Client: What is the target, and where does the binder sit?

Consultant: It is a polymerase nucleotidyl transferase domain-containing protein from Thermoproteota. The site spans a helix and neighbouring strands, with exposed hydrophobic side chains bordered by charged ones. All structures and binding outcomes here are computed, and none has been measured.

Client: The target sequence is: MEIIKRRKRELRKRVELARGFLQSIYGYLSPMTAIIIGSTARGDFNQWSDIDLVIISDRFPENPIDRFRMVELKILPGIEPIPLRTADLMRLVEKKAPVLEDMVEGIFLVDDLGIRRVLLDRTKKRILDQNSRQ

The starting nanobody, numbered sequentially rather than by an antibody scheme, is: QVQLQESGGGLVQAGGSLRLSCAASAADVRFAYMGWYRQAPGKERAAAAAAGRGGYTPAADSVKGRFTISRDNAKNTVYLQMNSLKPEDTAVYYCAAVAIRGAFIEYWGQGTQVTVSS

Structure prediction before any mutation:
Amino acid sequence: MEIIKRRKRELRKRVELARGFLQSIYGYLSPMTAIIIGSTARGDFNQWSDIDLVIISDRFPENPIDRFRMVELKILPGIEPIPLRTADLMRLVEKKAPVLEDMVEGIFLVDDLGIRRVLLDRTKKRILDQNSRQ
Amino acid sequence: QVQLQESGGGLVQAGGSLRLSCAASAADVRFAYMGWYRQAPGKERAAAAAAGRGGYTPAADSVKGRFTISRDNAKNTVYLQMNSLKPEDTAVYYCAAVAIRGAFIEYWGQGTQVTVSS
Repeated sequence: MEIIKRRKRELRKRVELARGFLQSIYGYLSPMTAIIIGSTARGDFNQWSDIDLVIISDRFPENPIDRFRMVELKILPGIEPIPLRTADLMRLVEKKAPVLEDMVEGIFLVDDLGIRRVLLDRTKKRILDQNSRQ
Repeated sequence: QVQLQESGGGLVQAGGSLRLSCAASAADVRFAYMGWYRQAPGKERAAAAAAGRGGYTPAADSVKGRFTISRDNAKNTVYLQMNSLKPEDTAVYYCAAVAIRGAFIEYWGQGTQVTVSS
């Protein structure tokens, strides 16, 4: 009981930290999709774990370092942004990257781009393809 | 102080291969990004290949299928395997890394020359 309440409170604090960061960048990166993934989303984080935050926006430049420069003044301690353009996401889909399952199971904070539905549809297709091969 | 040290550059004939390495001097620094940029004479420095934690960052279209990036997080080292090299790959290759824990800090290596002869 007390352990569950403590874990829920700790998760809420992490989600609110991520929301504060997103609020500071939303105006110049919208439309966007933002997803908490990793240990925070799974609930197996500890106090030293970063919050892995996927941010998908075509307002990001193609140059990877410039993406970090766009948010550098807003980065809060404990947030690790993963800045993607939609083309990067599509490459991950083509490669069937394991991170896609992390995103499907992640905590969606903003989804202007409708990415949750896109990922769910492709996950269902992959499961159906595996079943049809048997 | 974190320093990035590149190695593995040199002269190679077209069609050949090179493997670049970049090691960070501080093994306990966590980088959100490690990657390779290149700069040909008279050109702007441009991203050549990149690895974030978990491999989420893009590679340039011009090198897809020929360059493979890999990252050893335990050693804070990134590798660039360059195959099927072309004269237009001739450039200074720079290792770059970004740390964001607490503050945004970008690190750059001194560069290593890659020359591809026809």

How do they meet?

Consultant: The binder's Tyr33, Val98 and Phe104 gather around the target's Phe68, while framework residues Tyr37 and Trp108 cover the target's Ile65. The binder's Arg30, Arg53 and Arg101 form salt bridges with an acidic target patch of Asp50, Asp52 and Glu80.

Client: What does G52F in CDR2 do?

Consultant: This design is predicted to bind far more tightly and becomes the running best. Glycine has no stable contact, whereas phenylalanine lies against the target's Phe68, Ile82, Pro83 and Leu84, probably filling a vacant hydrophobic hollow. The binder's Tyr56 also gains the target's Ile37, Val54 and Met103, although CDR3 gives up a salt bridge.

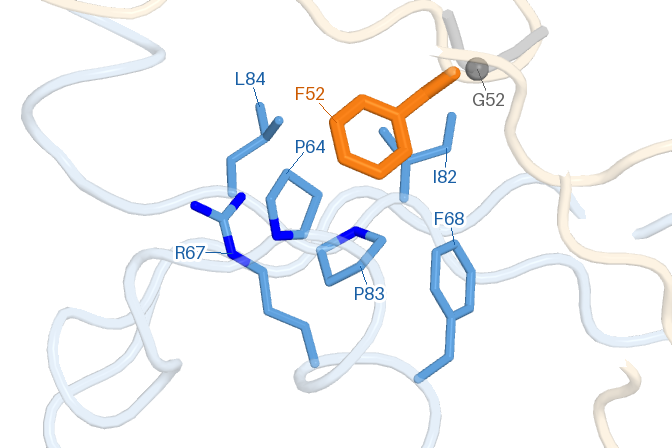
G52F near target Phe68, Ile82, Pro83 and Leu84, with the old side chain gray, the new one orange and target residues blue. Only one of the repeated predictions is pictured each time, with dashes for its possible hydrogen bonds; the text follows the consensus of the predictions, so the two can differ.

Client: How about F52Y+A59D, both in CDR2?

Consultant: The predicted effect is neutral, so the running best stays. Tyrosine keeps the ring's packing and adds hydrogen bonds to the target's Arg67 and Pro83 backbone. Asp59 turns a backbone hydrogen bond with the target's Arg91 into a salt bridge, while the binder's Arg53 loses its bridge to Glu80. The new polar contacts may only repay the cost of shedding water.

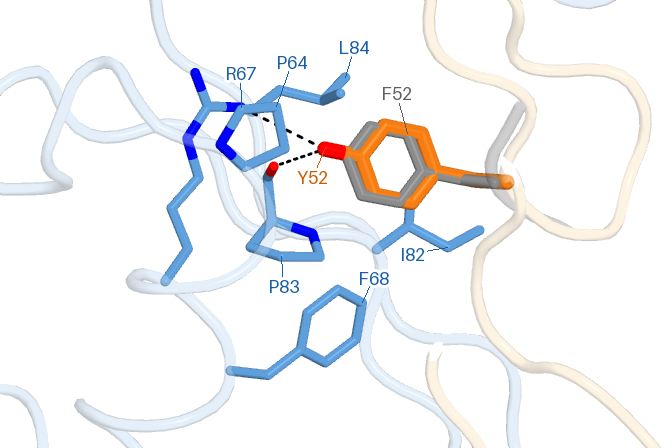
F52Y beside target Arg67, Phe68, Ile82 and Pro83.

Client: And Y33L+I100L+F104L, across CDR1 and CDR3?

Consultant: Expected affinity is about the same, and the leucines are not kept. Leu33 loses the target's Ile65, Leu104 still covers its Phe68 and Glu72, and Leu100 settles against its Phe68, Ile75 and Pro81, where isoleucine made only glancing contact. Gains and losses may cancel.

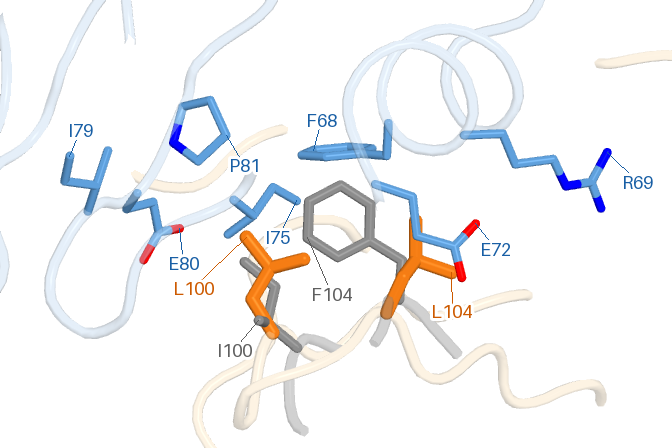
F104L and I100L with target Phe68, Glu72, Ile75 and Pro81.

Client: What happens with P58Y+I100R, in CDR2 and CDR3?

Consultant: The pair is expected to enhance affinity, and both join Phe52 in the running best. Tyr58 exchanges proline's contact with the target's Asp88 for Pro64 and a hydrogen bond to Glu62. Arg100 lies along the target's Ile75 and hydrogen bonds to the backbone of Leu76 and Ile79, a role suited to a long side chain tipped with donors. This design alone cannot divide the credit.

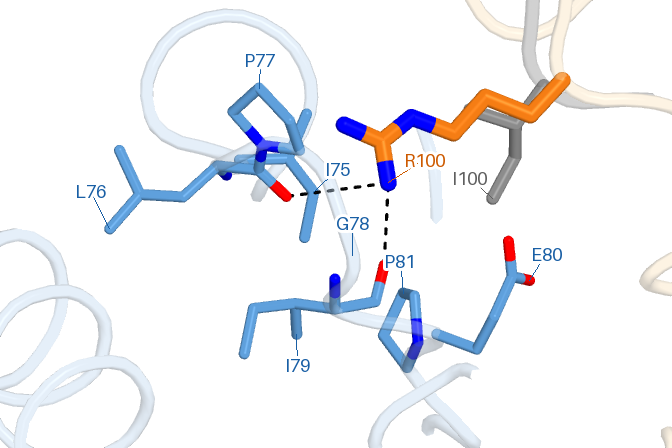
I100R beside target Ile75, Leu76 and Ile79.

Client: What about Y33F+F52H+F104W, one in each CDR?

Consultant: The predicted effect is strongly negative, and the design is dropped. The binder shifts, with His52 only grazing the target's Ile82 where phenylalanine was well packed. Phe33 loses the target's Ile65, and Trp104 leaves its Glu72 for Ile75 and Glu80. A polar histidine in the hydrophobic hollow is a plausible cause, but it is not isolated.

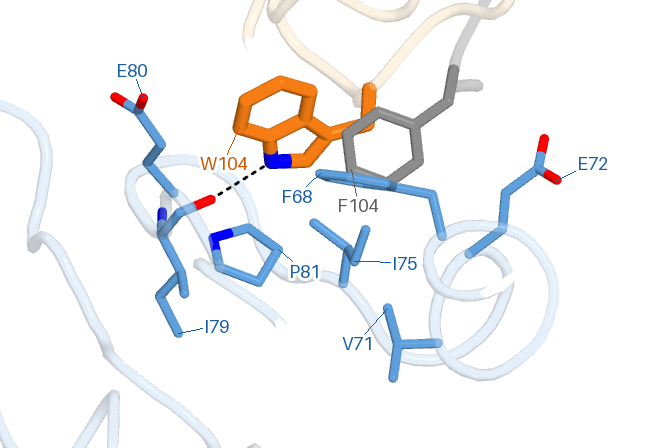
F104W with target Phe68, Ile75, Glu80 and Pro81.

Client: And Y33F+Y58F+F104E?

Consultant: It is predicted to bind far more weakly than the running best. Phe33 retains tyrosine's contacts, and Phe58 keeps the target's Pro64 but loses Glu62. Glu104 abandons the ring's packing against the target's Phe68, Glu72 and Pro81. A carboxylate probably fits poorly between hydrophobic residues and another glutamate, though the other replacements may contribute.

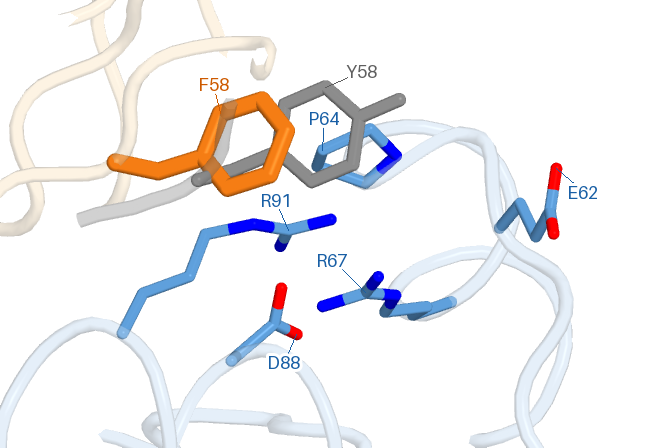
Y58F near target Glu62 and Pro64.

Client: How does Y56I+A103G+F104M fare, in CDR2 and CDR3?

Consultant: It is expected to reduce affinity and is set aside. Ile56 falls short of the target's Ile37, Val54 and Met103, which tyrosine reaches. Gly103, like alanine, only brushes the target, while Met104 keeps the ring's partners and adds Ile75. The binder's Arg100 gains salt bridges to the acidic patch, evidently without compensating.

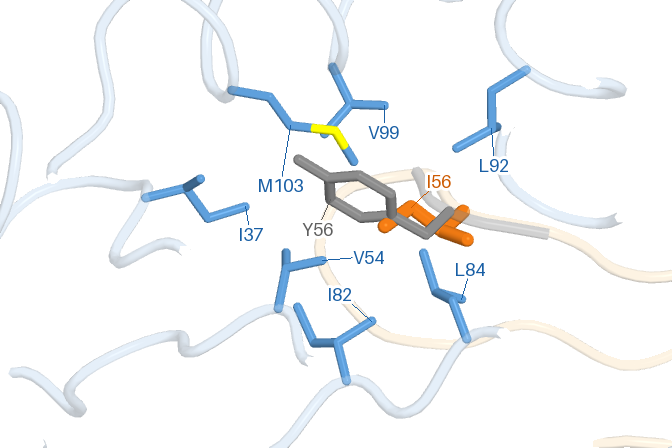
Y56I among target Ile37, Val54, Ile82, Val99 and Met103.

Client: What does F104M do alone?

Consultant: Its predicted effect is negative, so Phe104 stays. Here methionine holds only the target's Phe68, losing Glu72 and Pro81. A flexible chain seems to cover this surface less well than a flat ring.

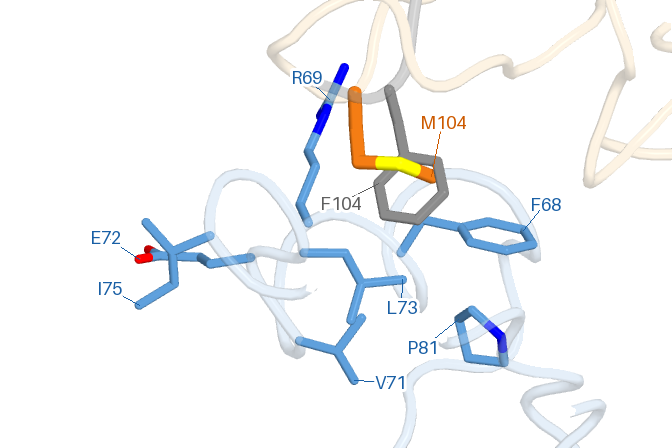
F104M with target Phe68, Glu72 and Pro81.

Client: What about R30K+A103N, in CDR1 and CDR3?

Consultant: Predicted binding hardly changes, and neither is adopted. Lysine preserves arginine's salt bridge to the target's Asp50, suggesting that either positive charge serves. Asn103 rests more fully on the target's Glu72 than alanine does, while the binder's Tyr58 loses contact with Glu62.

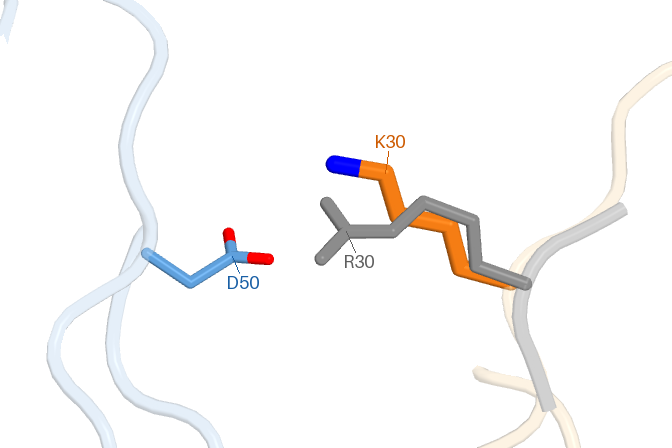
R30K beside target Asp50.

Client: And A32T in CDR1?

Consultant: The design is predicted to bind about as tightly as the running best, which stands. Threonine keeps alanine's contact with the target's Phe68 and adds a hydrogen bond to Glu80, perhaps merely replacing one with water.

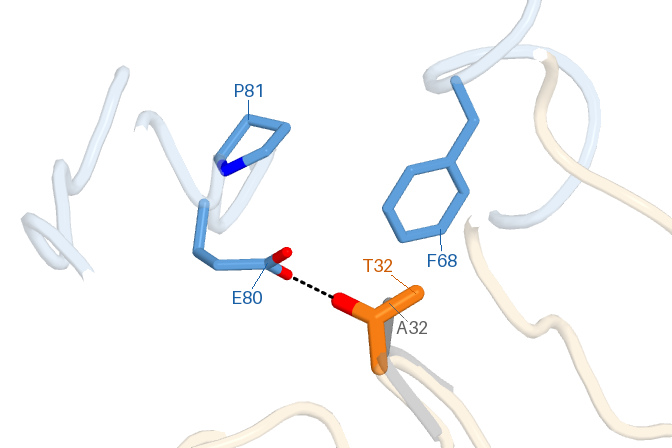
A32T near target Phe68, Glu80 and Pro81.

Client: What does A32V do there?

Consultant: Expected affinity stays level, so alanine remains. Valine also touches the target's Phe68 and extends to Glu80. The position seems to accept small side chains, polar or not.

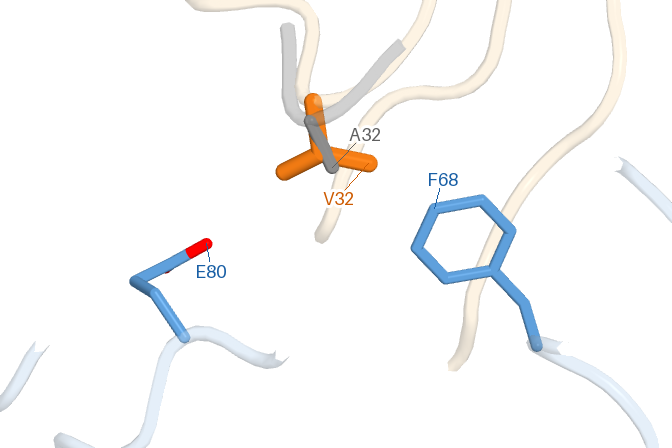
A32V with target Phe68 and Glu80.

Client: How about Y58Q in CDR2?

Consultant: The predicted effect is neutral, and tyrosine is retained. Glutamine leaves the target's Glu62 and Pro64 for Asp88, as the original proline had it. Tyrosine's contacts therefore look dispensable, which hints that Arg100 mattered more in their shared gain.

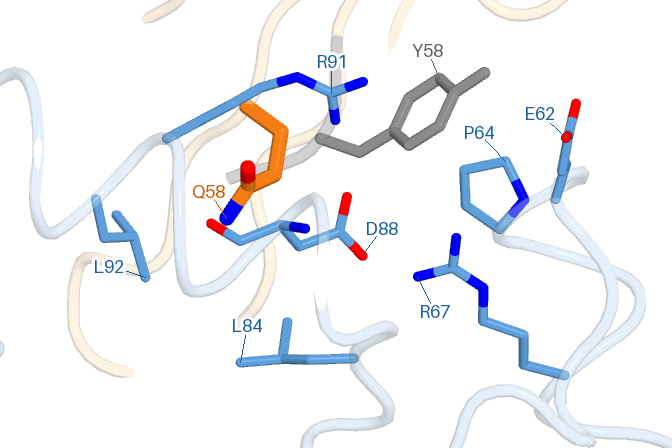
Y58Q near target Glu62, Pro64 and Asp88.

Client: What comes of F52D+Y56R+T57W, all in CDR2?

Consultant: This is expected to reduce affinity sharply and is discarded. No reliable binding position emerges, so the new contacts are unknown. The binder's Phe52 and Tyr56 had covered hydrophobic target residues, including Ile82 and Leu84, while Thr57 was peripheral. Burying charges on that surface is probably costly.

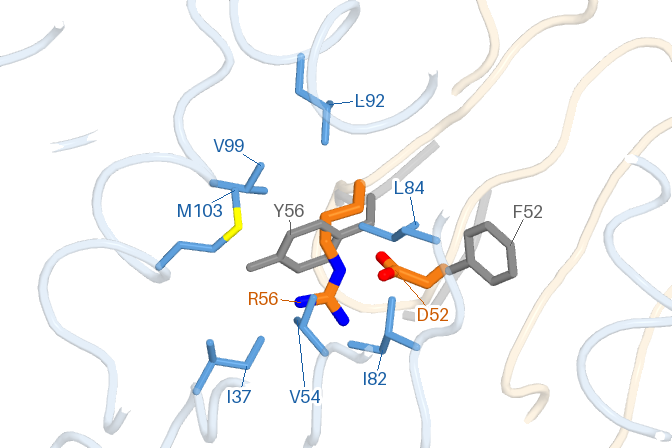
Y56R and F52D laid onto the earlier design's pose, near target Val54, Ile82, Leu84 and Val99.

Client: And Y56L by itself?

Consultant: Predicted affinity is essentially unchanged, so Tyr56 stays. Leucine keeps the target's Val54, Ile82 and Val99 but gives up Ile37, Leu84, Leu92 and Met103. The contacts do not explain why that loss costs so little.

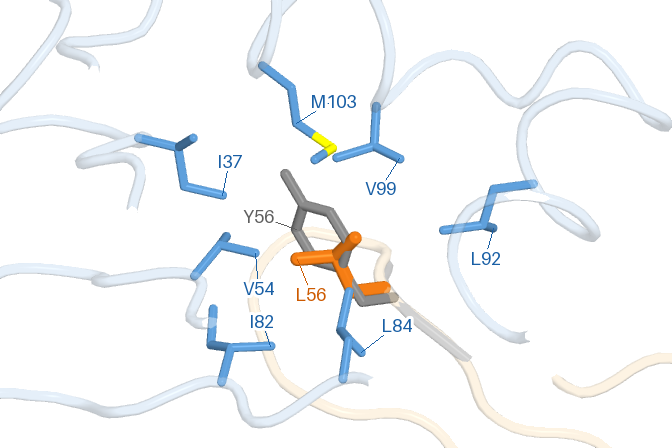
Y56L among target Ile37, Val54, Ile82 and Val99.

Client: What about A32R+Y33R+Y56M, in CDR1 and CDR2?

Consultant: The design is predicted to bind much more weakly and is not kept. It cannot be placed on the target with confidence. The binder's Ala32 and Tyr33 had sat against the target's Phe68, where bulky, charged arginines probably fit badly. Methionine's share in the loss is unknown.

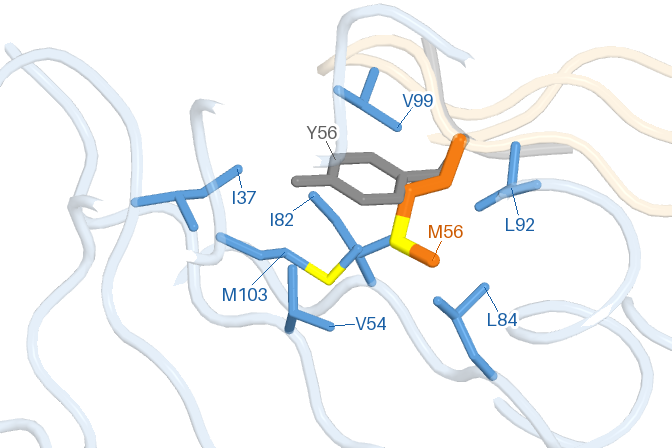
Y56M laid onto the earlier design's pose, near target Val54, Ile82, Val99 and Met103.

Client: How does A32S+R53S+A103L fare, with one replacement in each CDR?

Consultant: The predicted effect is positive, making this the running best. Ser32 keeps the target's Phe68, and both serines hydrogen bond to its Glu80. Ser53 gives up arginine's salt bridge to the target's Asp52 but touches Ile82, and the binder's Arg30 takes over that bridge. Leu103 rests on the target's Glu72, which alanine only skimmed. No single replacement can be credited.

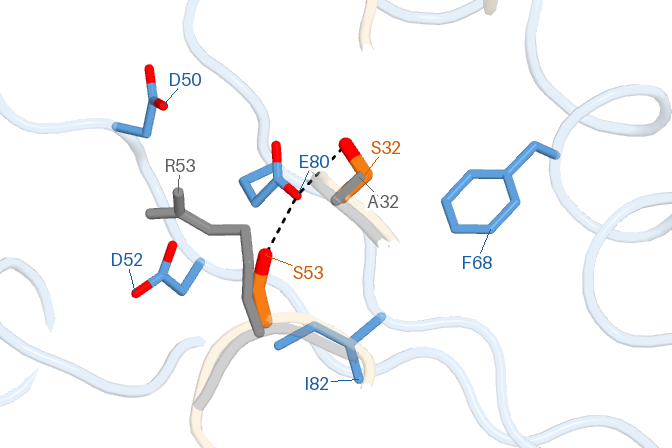
R53S and A32S with target Asp52, Phe68, Glu80 and Ile82.

Client: Which design is best overall?

Consultant: That one, carrying A32S+G52F+R53S+P58Y+I100R+A103L. It is predicted to bind far more tightly than the start, with a confidently modelled interface. Its sequence is: QVQLQESGGGLVQAGGSLRLSCAASAADVRFSYMGWYRQAPGKERAAAAAAFSGGYTYAADSVKGRFTISRDNAKNTVYLQMNSLKPEDTAVYYCAAVARRGLFIEYWGQGTQVTVSS

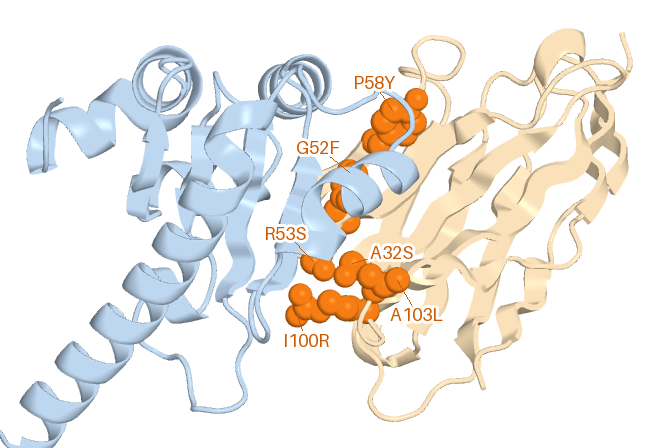
The whole final complex, with the target pale blue, the binder pale orange and side chains that differ from the start as orange spheres.

Client: So what does this target want from a binder?

Consultant: The predictions favor hydrophobic cover over the target's Phe68, Ile82 and Leu84. The clearest gain is an aromatic ring at binder position 52, where phenylalanine works and tyrosine appears tolerated. Beside it, position 56 suits tyrosine or leucine. Along the target's helix, the binder's Tyr33, Tyr37, Val98, Phe104 and Trp108 supply the packing, and phenylalanine outperforms methionine at 104.

Around the edge, the favored binder has Arg100 reaching the target's backbone, a positive charge at 30 facing the acidic patch, serines at 32 and 53 beside the target's Glu80, and leucine at 103, although these new residues arrived in groups. Position 58 is permissive, and an extra hydrogen bond does not by itself raise predicted affinity.

The predictions argue against charged or strongly polar replacements for the binder's rings at 33, 52, 56 and 104. Every design with a large predicted loss contains at least one, though always alongside other changes.